Tuning a minibinder against a bacterial DUF1330 protein

The target is a bacterial DUF1330 domain-containing protein: MAHIDPEREAWEAFKSLPRDQPIHMLNLIRLKPKAEYPEGHPDHGKDLTGLDAYRAYGRTTAPIFKRLGGRQVWAGKPQVMVTGPQSEAWDLAFIAEYPNADAFIAMVRDPEYRELVQHRTAGVADSRLLRLSPLEPGEGFGE

The starting design is a 65-residue helical minibinder: SLDERLFAEADKIVSSSDDEALKLIARRFKERMRNSKLTPEEKRAVFRFFVRQVKQSRRWYELFQ

Predicted complex (target, then binder):
């Protein structure tokens, strides 16, 4: 089962957590081999990869992301799932920091973002999006 | 004309909405129709896409309430 967009219960839980402190959003992305734009979209019928579409999403939404105080604070190149389902593979991994949850909420509600997110939909086969509270490395594991 | 008919339909679909995202979608649909050399069939495809965009944008709005 593919996970592209948030579920209603998860979104309600997200909103119920503290909204006035920094958050990290951990992303794992699996890309489609070929981008799937609907008929009528300007990019429909172009020979684009899922990565091309995801890059278009990142490029076009970056002004909104940056205006709201977002920044990428970690990125890694996925290589192998050492533990986990062997059929599971990820293409991109990164963490975005937002100054607070309201910034993330404002981004996904932005009128331009609501249109630009079609690039992400065209390129993403599966994803995970996990909200984290930032910690200093080495804390929180022995308590 | 085809353009006039499709513009009228687009206005009906979004006319009751205060949603800025839907207004943007309709504006860009009309701009595409006016500023490109499309066949009638391509125009209908652009209109069908407009309808899907409105539906998807409304669903997105509901998800993030």
């Amino acid at each position: 089962m593919a996970h592209i967009d948030p579920e209603r219960e998860a979104w309600e839980a997200f909103k119920s957590l503290p909204r006035d402190q920094p958050i990290h959003m951990l992303n794992l992305i699996r890309l489609k081999p070929k981008a799937e734009y609907p008929e009528g979209h300007p990019d429909h019928g172009k020979d684009l990869t899922g990565l091309d579409a995801y890059r278009a999403y990142g490029r076009t939404t970056a002004p909104i992301f940056k205006r709201l105080g977002g920044r990428q604070v970690w990125a890694g190149k996925p290589q192998v799932m050492v533990t986990g389902p062997q059929s599971e593979a990820w293409d991109l991994a990164f963490i975005a920091e937002y100054p607070n949850a309201d910034a993330f909420i404002a981004m996904v509600r932005d009128p331009e973002y609501r249109e630009l997110v079609q690039h992400r939909t065209a390129g993403v086969a599966d994803s995970r999006l996990l909200r984290l509270s930032p910690l200093e490395p080495g804390e929180g594991f022995g308590e | 004309s085809l353009d006039e008919r499709l513009f009228a339909e687009a206005d009906k679909i979004v006319s009751s909405s205060d949603d800025e995202a839907l207004k943007l979608i309709a504006r860009r649909f009309k701009e595409r129709m006016r500023n490109s050399k499309l066949t009638p069939e391509e125009k209908r495809a652009v209109f069908r896409f407009f309808v899907r965009q409105v539906k998807q944008s409304r669903r997105w709005y509901e998800l993030f309430q």

The binder sits on its second and third helices. Helix 2 lies against the target's Pro111, Glu112, Arg114 and Glu115. Helix 3 runs from the target's Pro38–Pro42 loop, past Arg114, to Pro6 and Trp11. All structures and outcomes here are computed predictions, untested by experiment. Each step mutates the reference, the best design so far.

1. What do E20D and R52P do together? Result: the modelled interaction gets much weaker. Asp20 still touches target Pro111, but Pro52 loses arginine's hydrogen bond to the target's Glu39 backbone, and binder Trp60 loses contact with target Arg114. Proline may distort helix 3, though it is not tested alone.

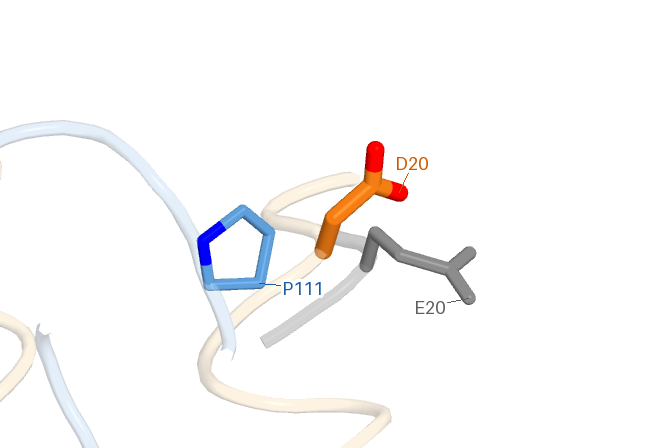
E20D beside target Pro111, with the old side chain gray, the new one orange and target residues blue. In every panel, a dashed line is a polar contact in that particular model; the text counts only contacts that most of the models share.

2. How does Y61L, in helix 3, fare? Result: the modelled interaction gets stronger, and this becomes the reference. Tyrosine packed against target Arg114, while leucine reaches both Arg114 and Arg109. A compact hydrophobic side chain plausibly suits the carbon stems of these arginines.

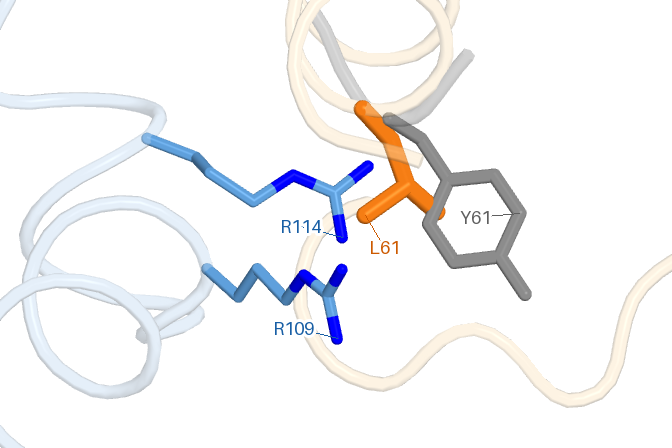
Y61L with target Arg109 and Arg114.

3. What about two lysines, D19K and R32K? Result: the modelled interaction is far weaker, with no reliable placement of the binder. Asp19 had formed a salt bridge with target Arg114, and Arg32 had hydrogen-bonded to the target's Gly40 backbone. Repulsion between Lys19 and Arg114 is one possible cause.

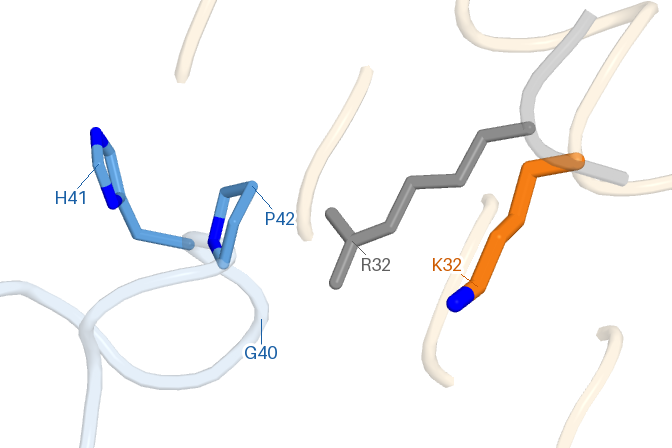
R32K with target Gly40, His41 and Pro42.

4. And R32L alone, in helix 2? Result: the modelled interaction weakens. Arginine bonded to target Gly40 and rested on Pro42, whereas leucine only grazes Gly40. Reaching this loop seems to take a long side chain.

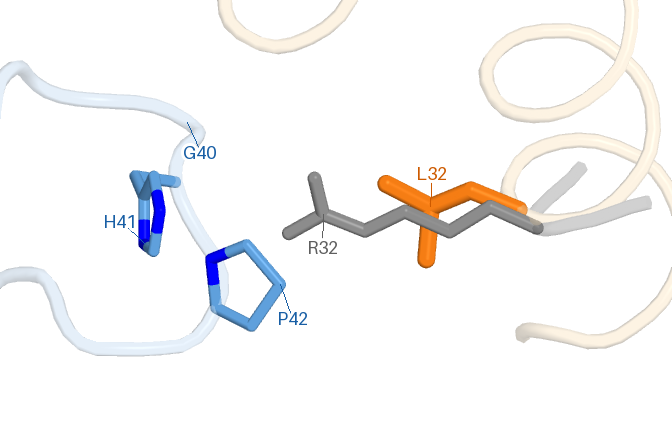
R32L with target Gly40, His41 and Pro42.

5. What happens with R28K and S57A? Result: a much weaker modelled interaction. Lys28 keeps a salt bridge to target Glu115 but lacks arginine's original one to Glu112. Ala57 keeps its backbone hydrogen bond to target Arg114 but has no hydroxyl for the side-chain bond. Either loss could matter.

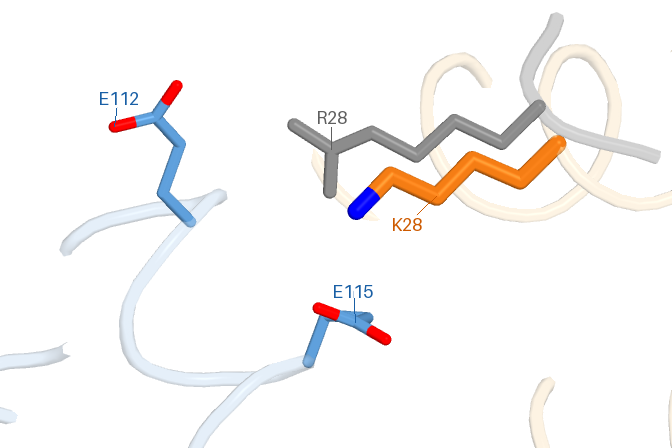
R28K with target Glu112 and Glu115.

6. How do F49A and F64Y change helix 3? Result: the modelled interaction strengthens, and both carry forward. Phe49 covered target Pro38, Gly40 and His41, while alanine touches only Gly40. Tyr64 keeps phenylalanine's contacts with target Pro6, Trp11 and Val108. Binder Leu24 and Ile25 now pack on target Glu115, so less bulk may let the helices settle closer, but neither mutation can be credited alone.

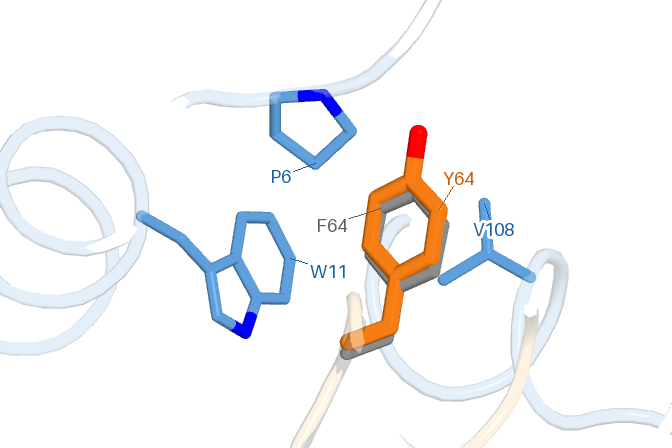
F64Y with target Pro6, Trp11 and Val108.

7. What does A21S do in helix 2? Result: the modelled interaction gets weaker. Serine keeps alanine's packing on target Pro111 and Arg114 and adds a hydrogen bond to the Pro111 backbone, but binder Gln53 loses its bond to the target's Glu115 backbone. The new bond may not repay the cost of burying a hydroxyl.

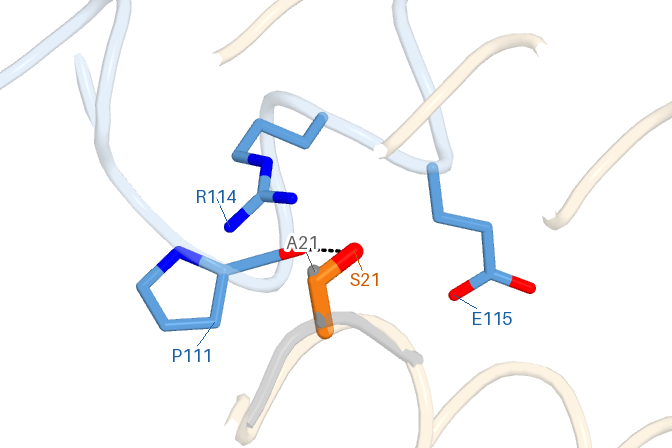
A21S with target Pro111, Arg114 and Glu115.

8. What if R28L accompanies S57A? Result: the modelled interaction weakens sharply. Leu28 packs on target Glu115 but cannot form arginine's salt bridge, and Ala57 again lacks the side-chain bond to target Arg114. S57A is shared with step 5, which makes it a suspect without isolating it.

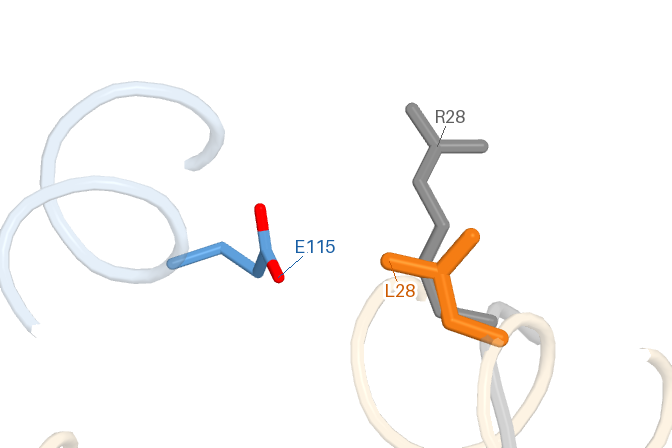
R28L with target Glu115.

9. How do L24I and R52F fare? Result: a stronger modelled interaction, and a new reference with both. Ile24 adds target Pro111 to leucine's contacts with Glu112 and Glu115. Phe52 rests on target Pro38 as arginine did, and binder Gln56 gains a hydrogen bond to target Gln118. Aromatic rings stack well on proline, so either mutation could contribute.

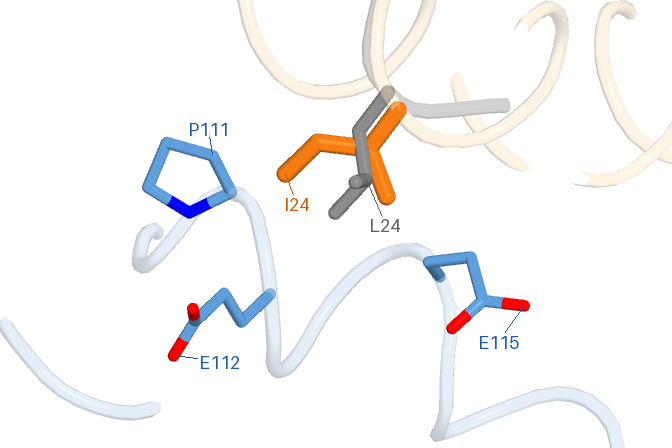
L24I with target Pro111, Glu112 and Glu115.

10. What comes of A21I and Q65S? Result: the modelled interaction becomes much weaker. At the binder's tail, Ser65 adds hydrogen bonds to target Arg8 and Trp11. Ile21 retains alanine's partners, but binder Glu20 and Ile24 lose target Pro111, suggesting that the bulkier residue pushes helix 2 away.

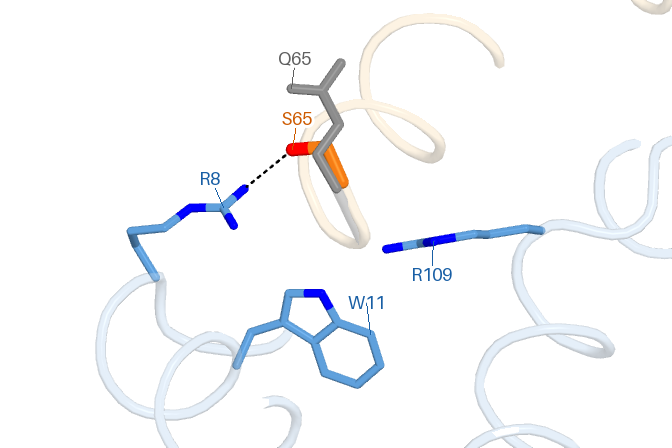
Q65S with target Arg8, Trp11 and Arg109.

11. And R28Y with Q65D? Result: the modelled interaction is far weaker. Tyr28 packs on target Glu115, as arginine does in this reference, and Asp65 adds backbone bonds to target Arg8 and Trp11. Binder Gln56 loses its bond to target Gln118. These contacts explain little, though removing a positive charge near glutamates may hurt.

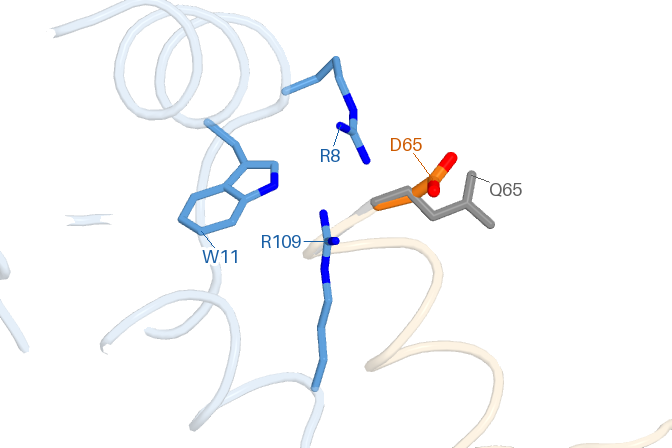
Q65D with target Arg8, Trp11 and Arg109.

12. What do A45S and A49E do beside the target's loop? Result: they greatly weaken the modelled interaction. Ser45 loses alanine's contact with target Glu39, and Glu49 touches target Pro42 instead of Gly40. Binder Ile24 loses all three target partners, so the binder seems to shift, perhaps to accommodate the new charge.

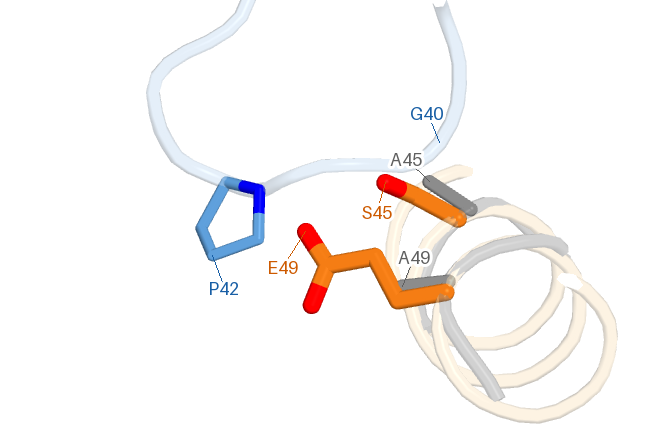
A49E and A45S with target Gly40 and Pro42, the old binder laid onto the new pose.

13. What about D19N with Q56S? Result: the modelled interaction gets much weaker. Neutral Asn19 makes a hydrogen bond to target Arg114 in place of a salt bridge. Ser56 scarcely reaches target Gln118, to which glutamine had bonded. Lost charge and lost length may both count.

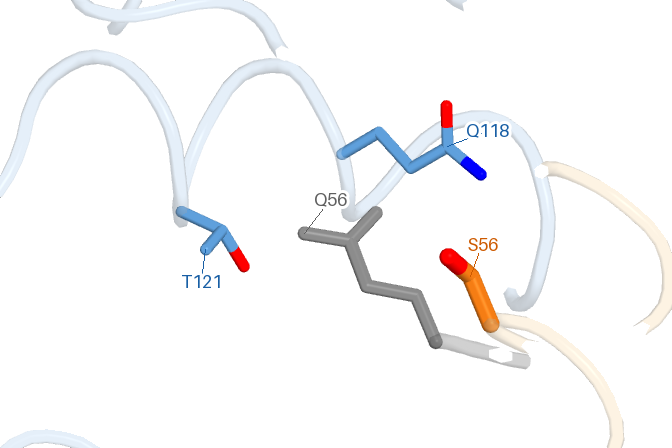
Q56S with target Gln118 and Thr121.

14. How do A45L and A49Q compare with the alanines? Result: a far weaker modelled interaction. Leu45 makes no lasting target contact, and Gln49 only brushes target Gly40 and Pro42. As in step 12, binder Ile24 comes away, suggesting that the alanine pair helps seat both helices.

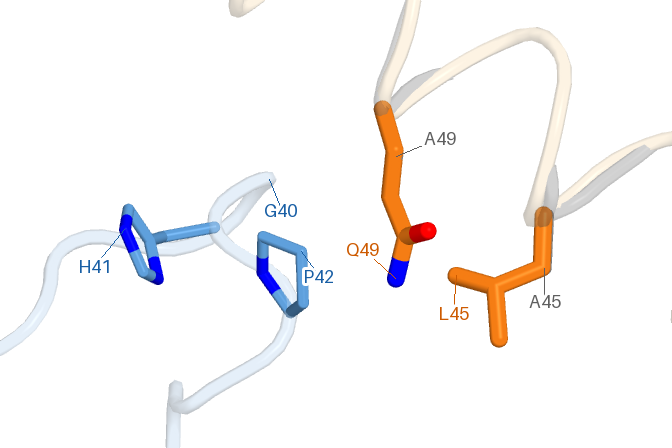
A49Q and A45L with target Gly40, His41 and Pro42, the old binder laid onto the new pose.

15. What happens with Q56Y and R58Y in helix 3? Result: the modelled interaction weakens greatly. Tyr56 trades the hydrogen bond to target Gln118 for packing on it and a bond to Thr121. Position 58 hardly touches the target either way. Binder Ile24 and Ile25 lose target Glu115, possibly because the added bulk displaces helix 2.

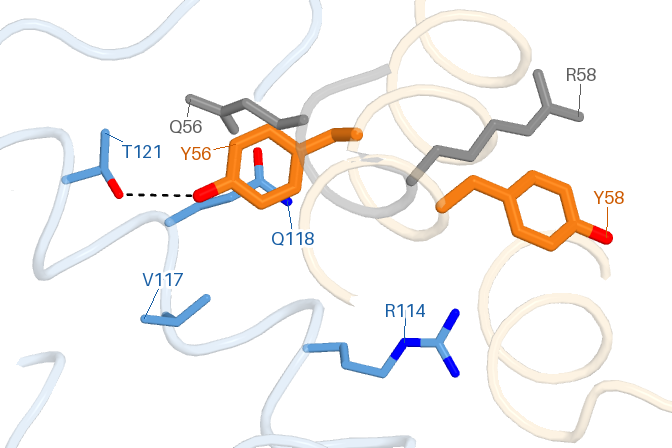
Q56Y and R58Y with target Arg114, Val117, Gln118 and Thr121.

16. And I25V with Q56W? Result: again the modelled interaction is much weaker. The shorter Val25 loses target Glu115, as does binder Ile24. Trp56 packs on target Val117, Gln118 and Thr121 and bonds to the Arg114 backbone instead of Gln118. More contact at one position need not mean a better overall fit.

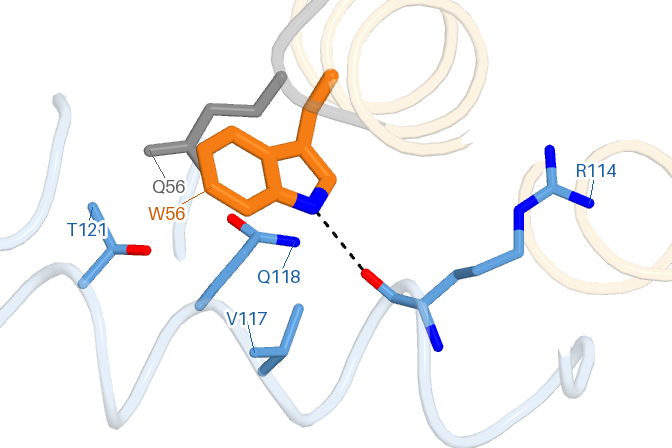
Q56W with target Arg114, Val117, Gln118 and Thr121.

17. What do R48D and E62P do to helix 3? Result: the modelled interaction gets far weaker, and the binder's position is uncertain. Arg48 had only grazed target Glu39, while the Glu62 backbone bonded to target Arg8. Aspartate might repel Glu39, and proline might disrupt the helix's end.

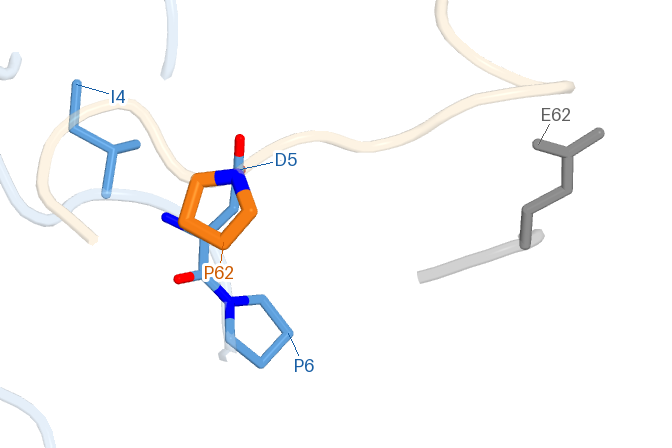
E62P with target Ile4, Asp5 and Pro6, the variant laid onto the earlier design's pose.

18. How about L61P and E62R? Result: a much weaker modelled interaction, with no dependable binding arrangement. Leu61 had packed on target Arg114. Proline lacks the backbone NH that a helix needs, and Arg62 puts a positive charge near target Arg8, so either could be responsible.

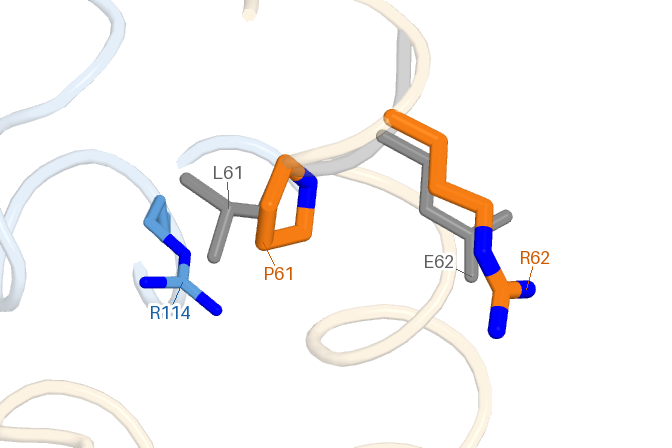
L61P and E62R with target Arg114.

19. What does L63F do near the binder's tail? Result: the modelled interaction weakens sharply. Leucine packed on target Asp5 and Pro6, while phenylalanine lies along Pro6, Glu7 and Arg8. The backbone bonds from binder positions 62 and 63 to target Arg8 vanish, as does binder Arg59's salt bridge to Asp5. The ring probably fits this segment poorly.

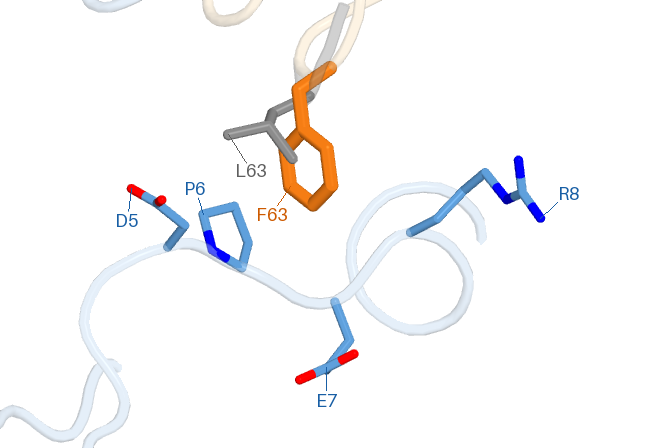
L63F with target Asp5, Pro6, Glu7 and Arg8.

The best design is the reference from step 9, carrying L24I, F49A, R52F, Y61L and F64Y. Its interface is confidently predicted, and its modelled interaction is much stronger than the starting design's.

Its sequence is: SLDERLFAEADKIVSSSDDEALKIIARRFKERMRNSKLTPEEKRAVFRAFVFQVKQSRRWLELYQ

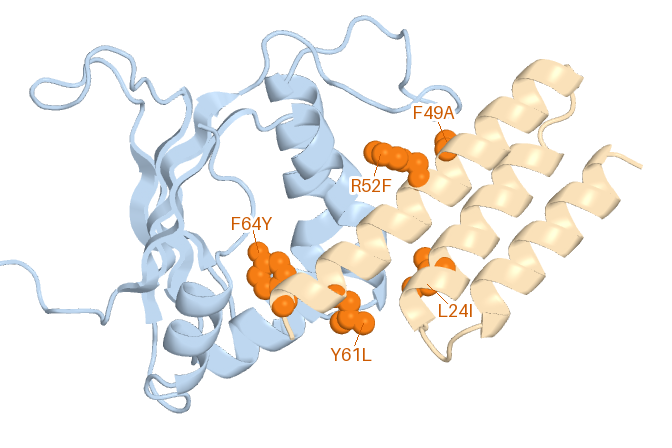
The final complex, with the target pale blue, the binder pale orange and side chains that differ from the start as orange spheres.

So what does this target want? Around target Arg114, the predictions favor a negative charge at binder position 19, a small hydroxyl at 57 and hydrophobic packing from Trp60 (never varied) and Leu61. Against the target's Pro111–Glu115 stretch, they favor a small nonpolar residue at binder position 21, isoleucines at 24 and 25, and arginine at 28.

At the target's Pro38–Pro42 loop, the favored binder has a long arginine at 32, alanines at 45 and 49, and phenylalanine at 52. Binder Gln56 supplies a hydrogen bond to target Gln118, while Leu63 and aromatic Tyr64 pack around target Pro6. Many of these preferences come from paired mutations and remain tentative.

The predictions argue against prolines in helix 3, aromatic rings at binder positions 56 and 63, and removing the charges at 19 and 28. They also warn against chasing extra hydrogen bonds or local packing at the cost of how the two helices sit.